The target is a HAD-IA family hydrolase from a DPANN group archaeon. Its binding site combines a helical surface, where hydrophobic side chains lie among lysines, with a neighbouring, more polar loop. The binder is an 88-residue minibinder. All structures and binding outcomes described here are computed predictions, not measurements.

Target sequence: MAKKLAICLDLDGTLVSSGLAHIKALQEAFTKNGYPKKSDKEIAAKFGIPTVQVVNDFFPKANPKDVIQIVKDKTHFFITDTYRYSKQIPGVIEALNELKDKFKLAVITNSSMEEAKILLKAAKLPEEFFDDVVTVEQVKNPKPYADEIKKVEKDLNTKVLYVVGDTVFDIMAGEAAGAKTVAVLSGYHSSEQLRGANPTYVIESVAELPDLVFGRI

Starting binder sequence: MRISGEEARRKLEAVRRIIERDHPPDNPTAQLQLKIIDLLIEDAGLPEEEYEETLKNYEEMFDIAIDLWAKQFPEFYLLAEIARQMFG

The two are predicted to dock like this:
Amino acid sequence: MAKKLAICLDLDGTLVSSGLAHIKALQEAFTKNGYPKKSDKEIAAKFGIPTVQVVNDFFPKANPKDVIQIVKDKTHFFITDTYRYSKQIPGVIEALNELKDKFKLAVITNSSMEEAKILLKAAKLPEEFFDDVVTVEQVKNPKPYADEIKKVEKDLNTKVLYVVGDTVFDIMAGEAAGAKTVAVLSGYHSSEQLRGANPTYVIESVAELPDLVFGRI
Amino acid sequence: MRISGEEARRKLEAVRRIIERDHPPDNPTAQLQLKIIDLLIEDAGLPEEEYEETLKNYEEMFDIAIDLWAKQFPEFYLLAEIARQMFG
């Protein structure tokens, strides 16, 4: 009997609309630590990369102690307050219900486990709905490397067929893992950015994913 | 007893090689570890009267970094121990 193949899904901008939550948490962490707040637009341009890299990109000369404290404080503000700005992207739970009988479903994210858990709860996406949740601290190399996808394959003892995400980092990670890549336009990177990474497919959101994988579109 | 500045530098360079072997050069946490190595090398030149405060600051930093990343970046334990040997 053939094993179910897996689908890996990004969290932020793919399953959950969470950009404002991350922006506000990071701004508060910057301000608390004596750094410039940065605008919503400046921070949004950094979506998809881990917080430590965002801080290094904005403040390349910052003392490492400050960088580390900002990462800690950002997670604290996110999980205690700003996660409340987040909500499920329309149609996601229905789409996942169609898929789960045929595929194993896994979350892959450059967010921390604490951030991922509170986002899934806020979005009313039960964590037990997914066969695996792989986060940035569980691998050596976050997206755009294949590490999270390879961990899903190992944890579930199967092959990942599709990698679905809203940033070029998802597309790059999927390609590095040898999976088909599905860009969604529901999140943070533009259609132009995503198409520039040569995804296998582009769809409006995860709501369309069952139609794609079952050959209806 | 404290290790010499020369021995500290040798240990820190050994940890740098481990980080560079085990992580790609654009890994942001690995880059942060390399910056910490540079700071430790620089701080080996501090006057001894600054050692107690310097070690306290490193210990606070390493406690946080270990909580955040040590599962995938165990080199933070090595760096913390070298800092204690340098300034303790």

In the starting design, which is the first lead, binder helices 2 and 3 cover target V52, P64, V67, I68 and V71. The binder loop preceding helix 2 meets target K140, N141 and Y145. All replacements are in the binder.

Trial 1, K to E at position 35, is predicted to underperform the current lead by a wide margin. Binder K35, in helix 2, donates a hydrogen bond to the backbone of target P60. Glutamate cannot do so and only grazes target A62 and P64, while binder D26 also stops packing against target Y145. The missing donor plausibly accounts for much of the loss.

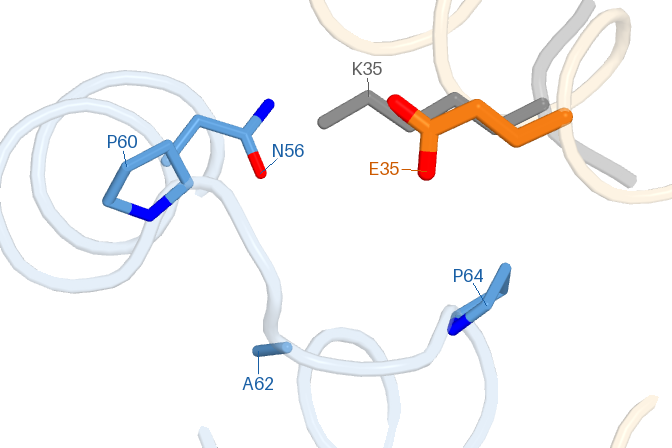
K to E at position 35 near target N56, P60, A62 and P64, with the old side chain gray, the new one orange and target residues blue. Each close-up shows one of several predicted models, with close polar atoms joined by dashes; a bond that most other predictions lack is treated as absent in the text.

In trial 2, incorporating E to I at position 60 is expected to reduce affinity. Binder E60, in helix 3, forms a salt bridge with target K65. Isoleucine finds no lasting contact, and binder L68 loses its contact with target V71. A polar partner appears to suit this lysine better than a hydrocarbon does.

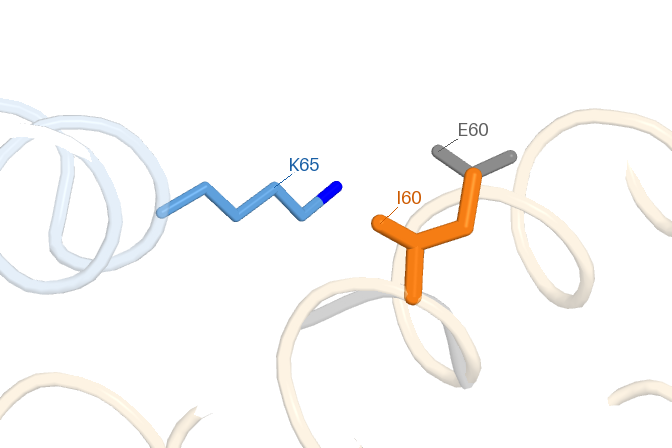
E to I at position 60, with target K65.

In trial 3, A to M at position 65 gives a much poorer predicted binder relative to the current lead. The methyl group of binder A65, in helix 3, rests against target I68. The methionine variant cannot be placed on the target with confidence, so its contacts are unknown, although a long side chain may simply not fit.

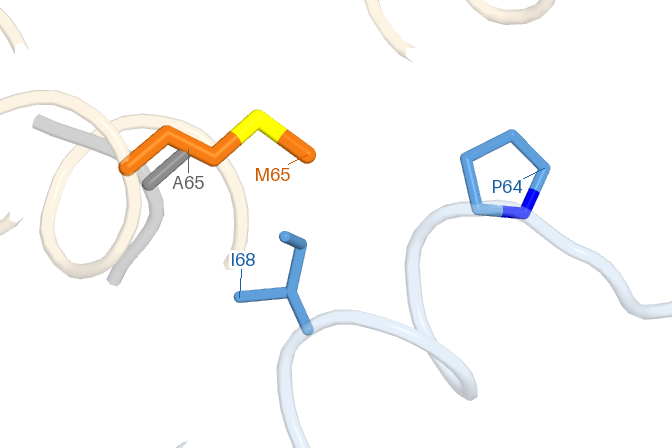
A to M at position 65, with target P64 and I68.

Trial 4 combines I to K at position 18 with H to Y at position 23 and, per the model, probably boosts affinity. Position 18, in helix 1, has no persistent target contact with either residue. In the binder loop, Y23 lies against target K140 as histidine did. The larger ring may cover the lysine's aliphatic stem better, but the contacts are unchanged and neither replacement is tested alone. Both are carried forward in the new lead.

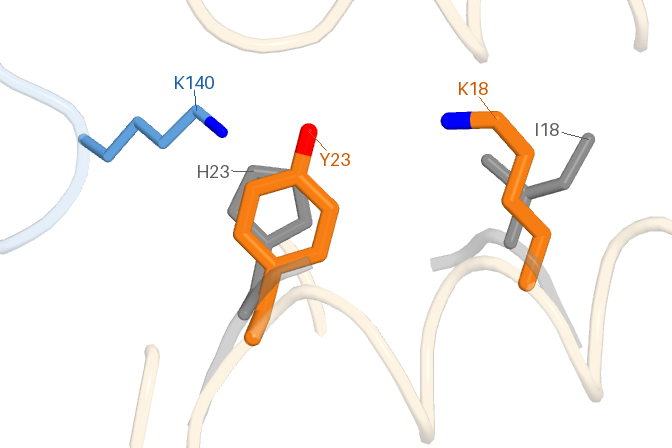
H to Y at position 23 and I to K at position 18, with target K140.

Trial 5 introduces E to Q at position 60, and in silico affinity is on par with the current lead. The salt bridge to target K65 becomes a hydrogen bond. Taken with the isoleucine result, this suggests that a polar partner suffices without a full negative charge. The lead keeps E60.

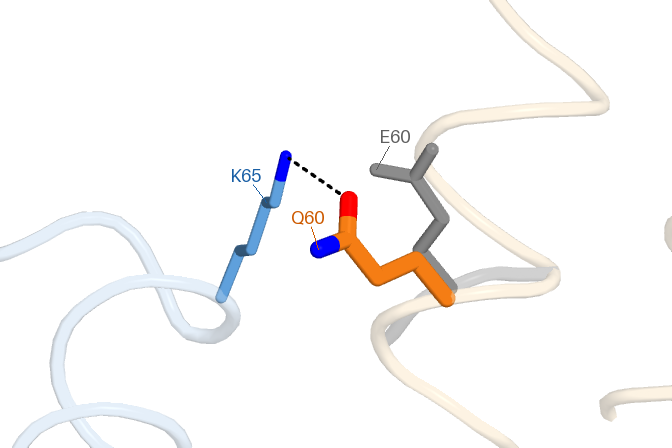
E to Q at position 60, with target K65.

Trial 6, W to D at position 69, is predicted to fall far short of the current lead. There, binder W69 in helix 3 lies across target V52 and I68, whereas aspartate touches only target E137. The likely cost is that a hydrophobic patch is uncovered and two negative charges are brought together.

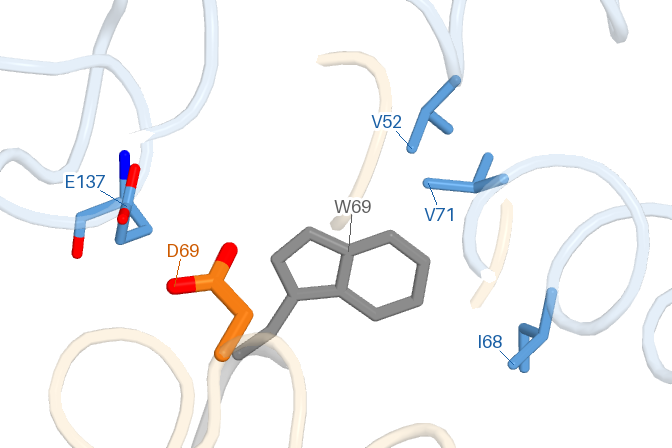
W to D at position 69, with target V52, I68, V71 and E137.

In trial 7, incorporating M to I at position 61 is expected to reduce affinity sharply. Binder M61, in helix 3, spans target P64, K65 and I68. Isoleucine reaches only K65, and binder A65 also loses touch with target I68. Hydrophobicity alone seems insufficient, since a shorter, branched residue lacks the reach and flexibility of methionine.

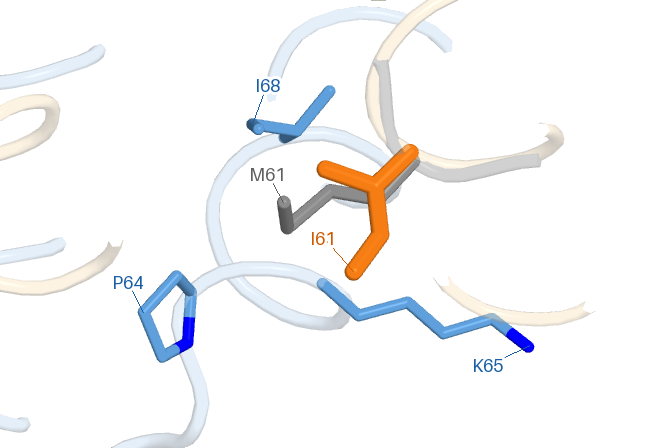
M to I at position 61, with target P64, K65 and I68.

In trial 8, Q to G at position 72 makes a poorer predicted binder than the current lead. Binder Q72, at the end of helix 3, hydrogen bonds to the backbone of target Q138 and lies along Q138, V139 and K140. Glycine only brushes this stretch, and the packing of binder D26 against target Y145 is lost. Removing the side chain probably costs contact surface and may also loosen the helix.

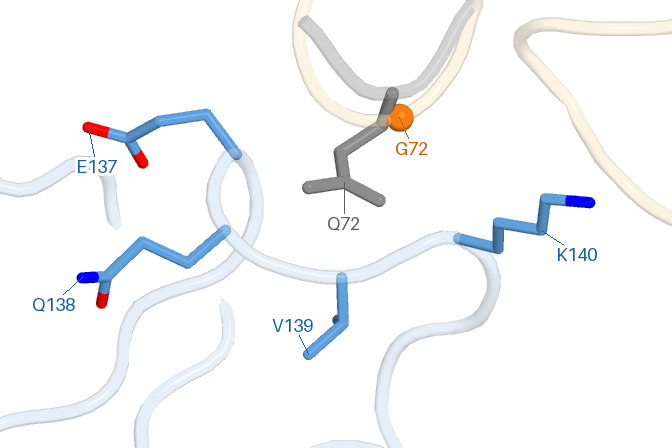
Q to G at position 72, with target E137 through K140.

Trial 9 pairs I to M at position 36 with F to Y at position 73 and, per the model, probably lowers affinity greatly. In helix 2, binder M36 keeps the contact with target P64 and adds target I68. In the loop after helix 3, binder Y73 scarcely meets target K140, against which phenylalanine rested, and binder Q72 loses that lysine too. Weaker packing there could be responsible, but the two replacements cannot be separated.

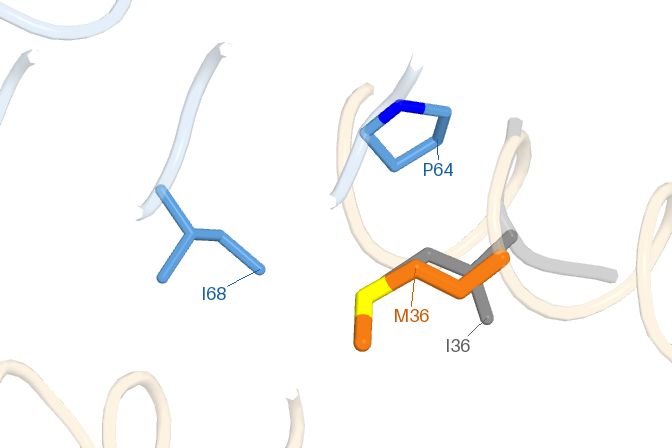
I to M at position 36, with target P64 and I68.

Trial 10 introduces A to F at position 65, and in silico affinity declines steeply from the current lead. Phenylalanine still touches target I68, so the contacts alone do not explain the drop. Since methionine also fares badly here, the helix probably sits too close to the target to admit a bulky residue.

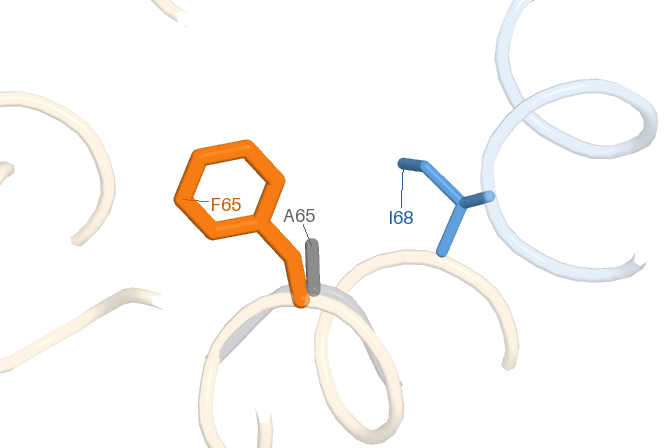
A to F at position 65, with target I68.

Trial 11, D to L at position 26 with L to I at position 39, is predicted to underperform the current lead. Binder loop residue D26 both hydrogen bonds to and leans against target Y145, whereas leucine makes only glancing contact with target Q53 and Y145. Position 39, in helix 2, touches target P64 either way. The lost hydrogen bond is a plausible cause, though it is not isolated.

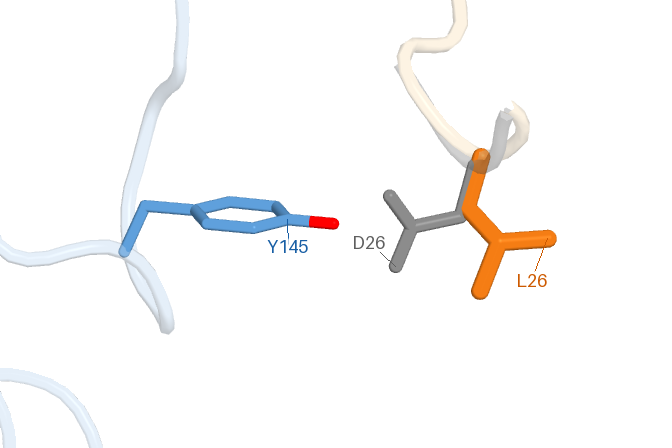
D to L at position 26, with target Y145.

In trial 12, incorporating L to R at position 68 is expected to leave affinity about the same. This helix 3 position retains its contact with target V71 and gains a hydrogen bond to target T75 and a salt bridge to target E137. Binder A65, however, parts from target I68. That loss, or the cost of stripping water from charged groups, may offset the new bonds. The lead keeps L68.

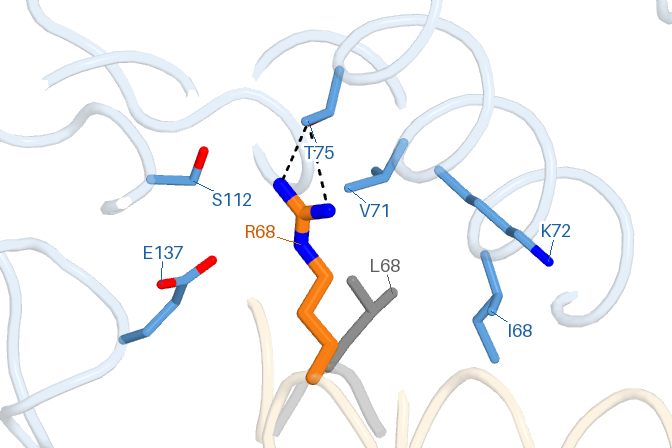
L to R at position 68, with target residues including I68, V71, T75 and E137.

In trial 13, L to F at position 32 with Q to K at position 72 gives a much poorer predicted binder than the current lead. In helix 2, binder F32 keeps target P64, V67 and I68 and adds V52, while binder P28 trades target V52 for P142. Binder K35 gains hydrogen bonds to target N56 and the A62 backbone. Binder K72 preserves the bond to target Q138 but loses target K140. Crowding by the ring or repulsion between lysines could outweigh the added contacts.

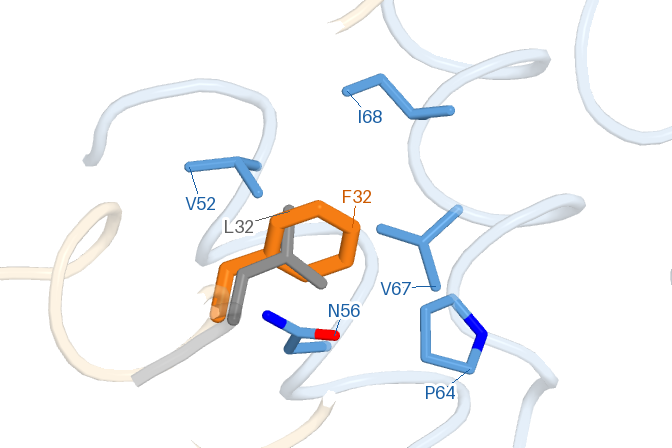
L to F at position 32, with target V52, N56, P64, V67 and I68.

Trial 14 introduces P to W at position 28, which, per the model, probably has little effect on affinity. Binder P28 begins helix 2 against target V52 and Q53, whereas tryptophan covers target P50, V52, V136 and P142. Binder L32 gains target V52 and binder K35 bonds to target N56, but binder Q72 loses its hydrogen bond to the target backbone. The site apparently accepts bulk without rewarding it, and the lead keeps P28.

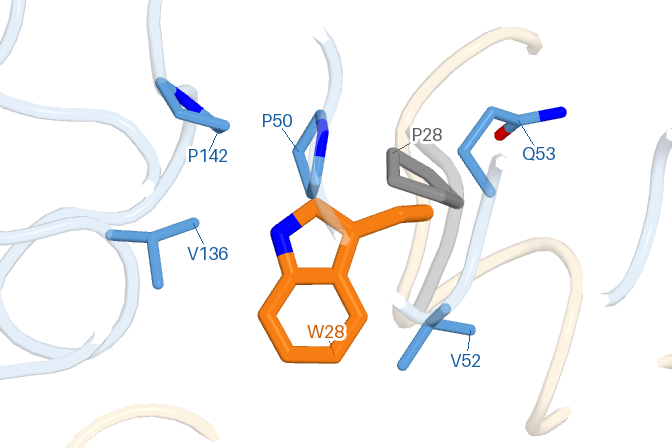
P to W at position 28, with target P50, V52, Q53, V136 and P142.

Trial 15 introduces Q to E at position 72, and in silico affinity is level with the current lead. Glutamate gives up the hydrogen bond to the target Q138 backbone yet still lies along Q138, V139 and K140. Set beside glycine, this suggests that side chain packing matters more here than the bond. The lead keeps Q72.

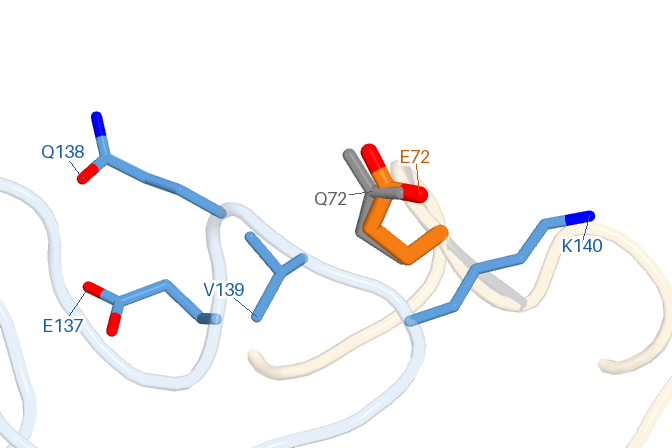
Q to E at position 72, with target E137 through K140.

Trial 16, E to K at position 60 with Q to D at position 72, is predicted to underperform the current lead. Binder K60 loses the salt bridge to target K65, whose charge it now shares, and forms no stable contact. The shorter binder D72 retains target V139 and K140 but no longer reaches Q138. Either change could contribute.

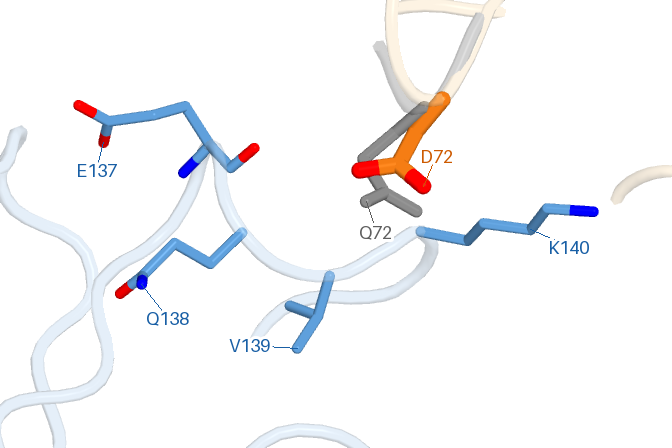
Q to D at position 72, with target E137 through K140.

In trial 17, incorporating F to H at position 73 is expected to boost affinity. Histidine only skims target K140, where phenylalanine packed, but the backbone of binder D22 now hydrogen bonds to that lysine and binder P28 gains target P142. The smaller ring may let the lysine settle toward the end of binder helix 1. Looser contact alone is no guarantee, since it also occurs with tyrosine in trial 9. The replacement is carried forward.

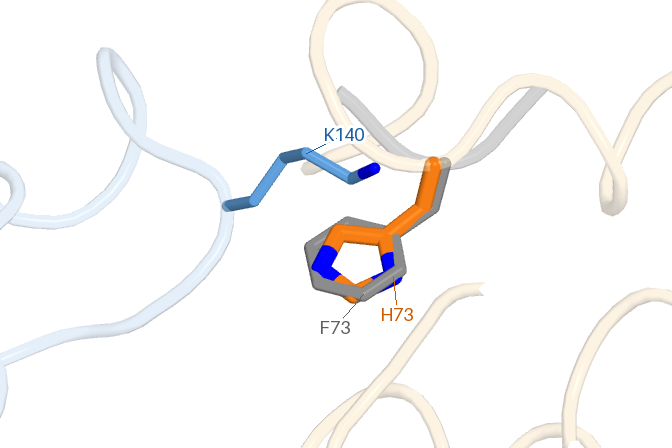
F to H at position 73, with target K140.

The best design overall carries I to K at position 18, H to Y at position 23 and F to H at position 73. It is predicted to bind far better than the starting design, with a confidently modelled interface.

Final binder sequence: MRISGEEARRKLEAVRRKIERDYPPDNPTAQLQLKIIDLLIEDAGLPEEEYEETLKNYEEMFDIAIDLWAKQHPEFYLLAEIARQMFG

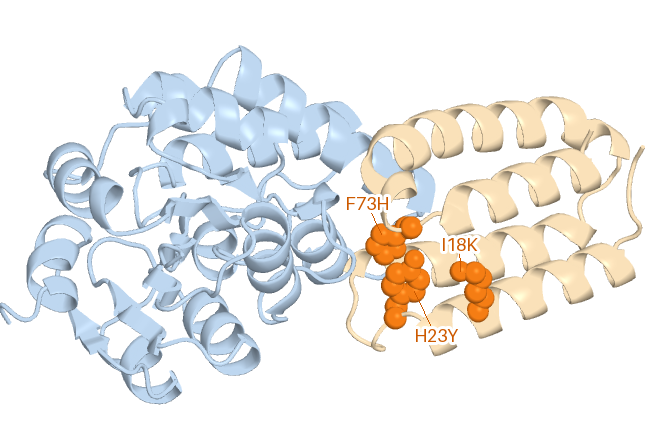
The final complex, with the target pale blue, the binder pale orange and side chains that differ from the start as orange spheres.

The predictions favor a closely fitted hydrophobic core over target V52, P64 and I68: a long, flexible M61, a small A65 and a broad aromatic W69 on the binder, flanked by L32, I36 and L39. At the rim, they favor a hydrogen bond donor at binder position 35 and glutamate or glutamine at position 60, although the salt bridge to target K65 is absent from the final model. Along the target stretch from Q138 to Y145, they favor a side chain of glutamine's length at binder position 72, histidine at 73, and Y23 as introduced with K18, while binder D26 and N27 supply hydrogen bonds. They disfavor bulk at binder position 65, a shorter branched residue at 61, acids at 35 or 69, isoleucine at 60 and glycine at 72. Extra contacts from larger residues at binder positions 28 and 68 bring no predicted gain.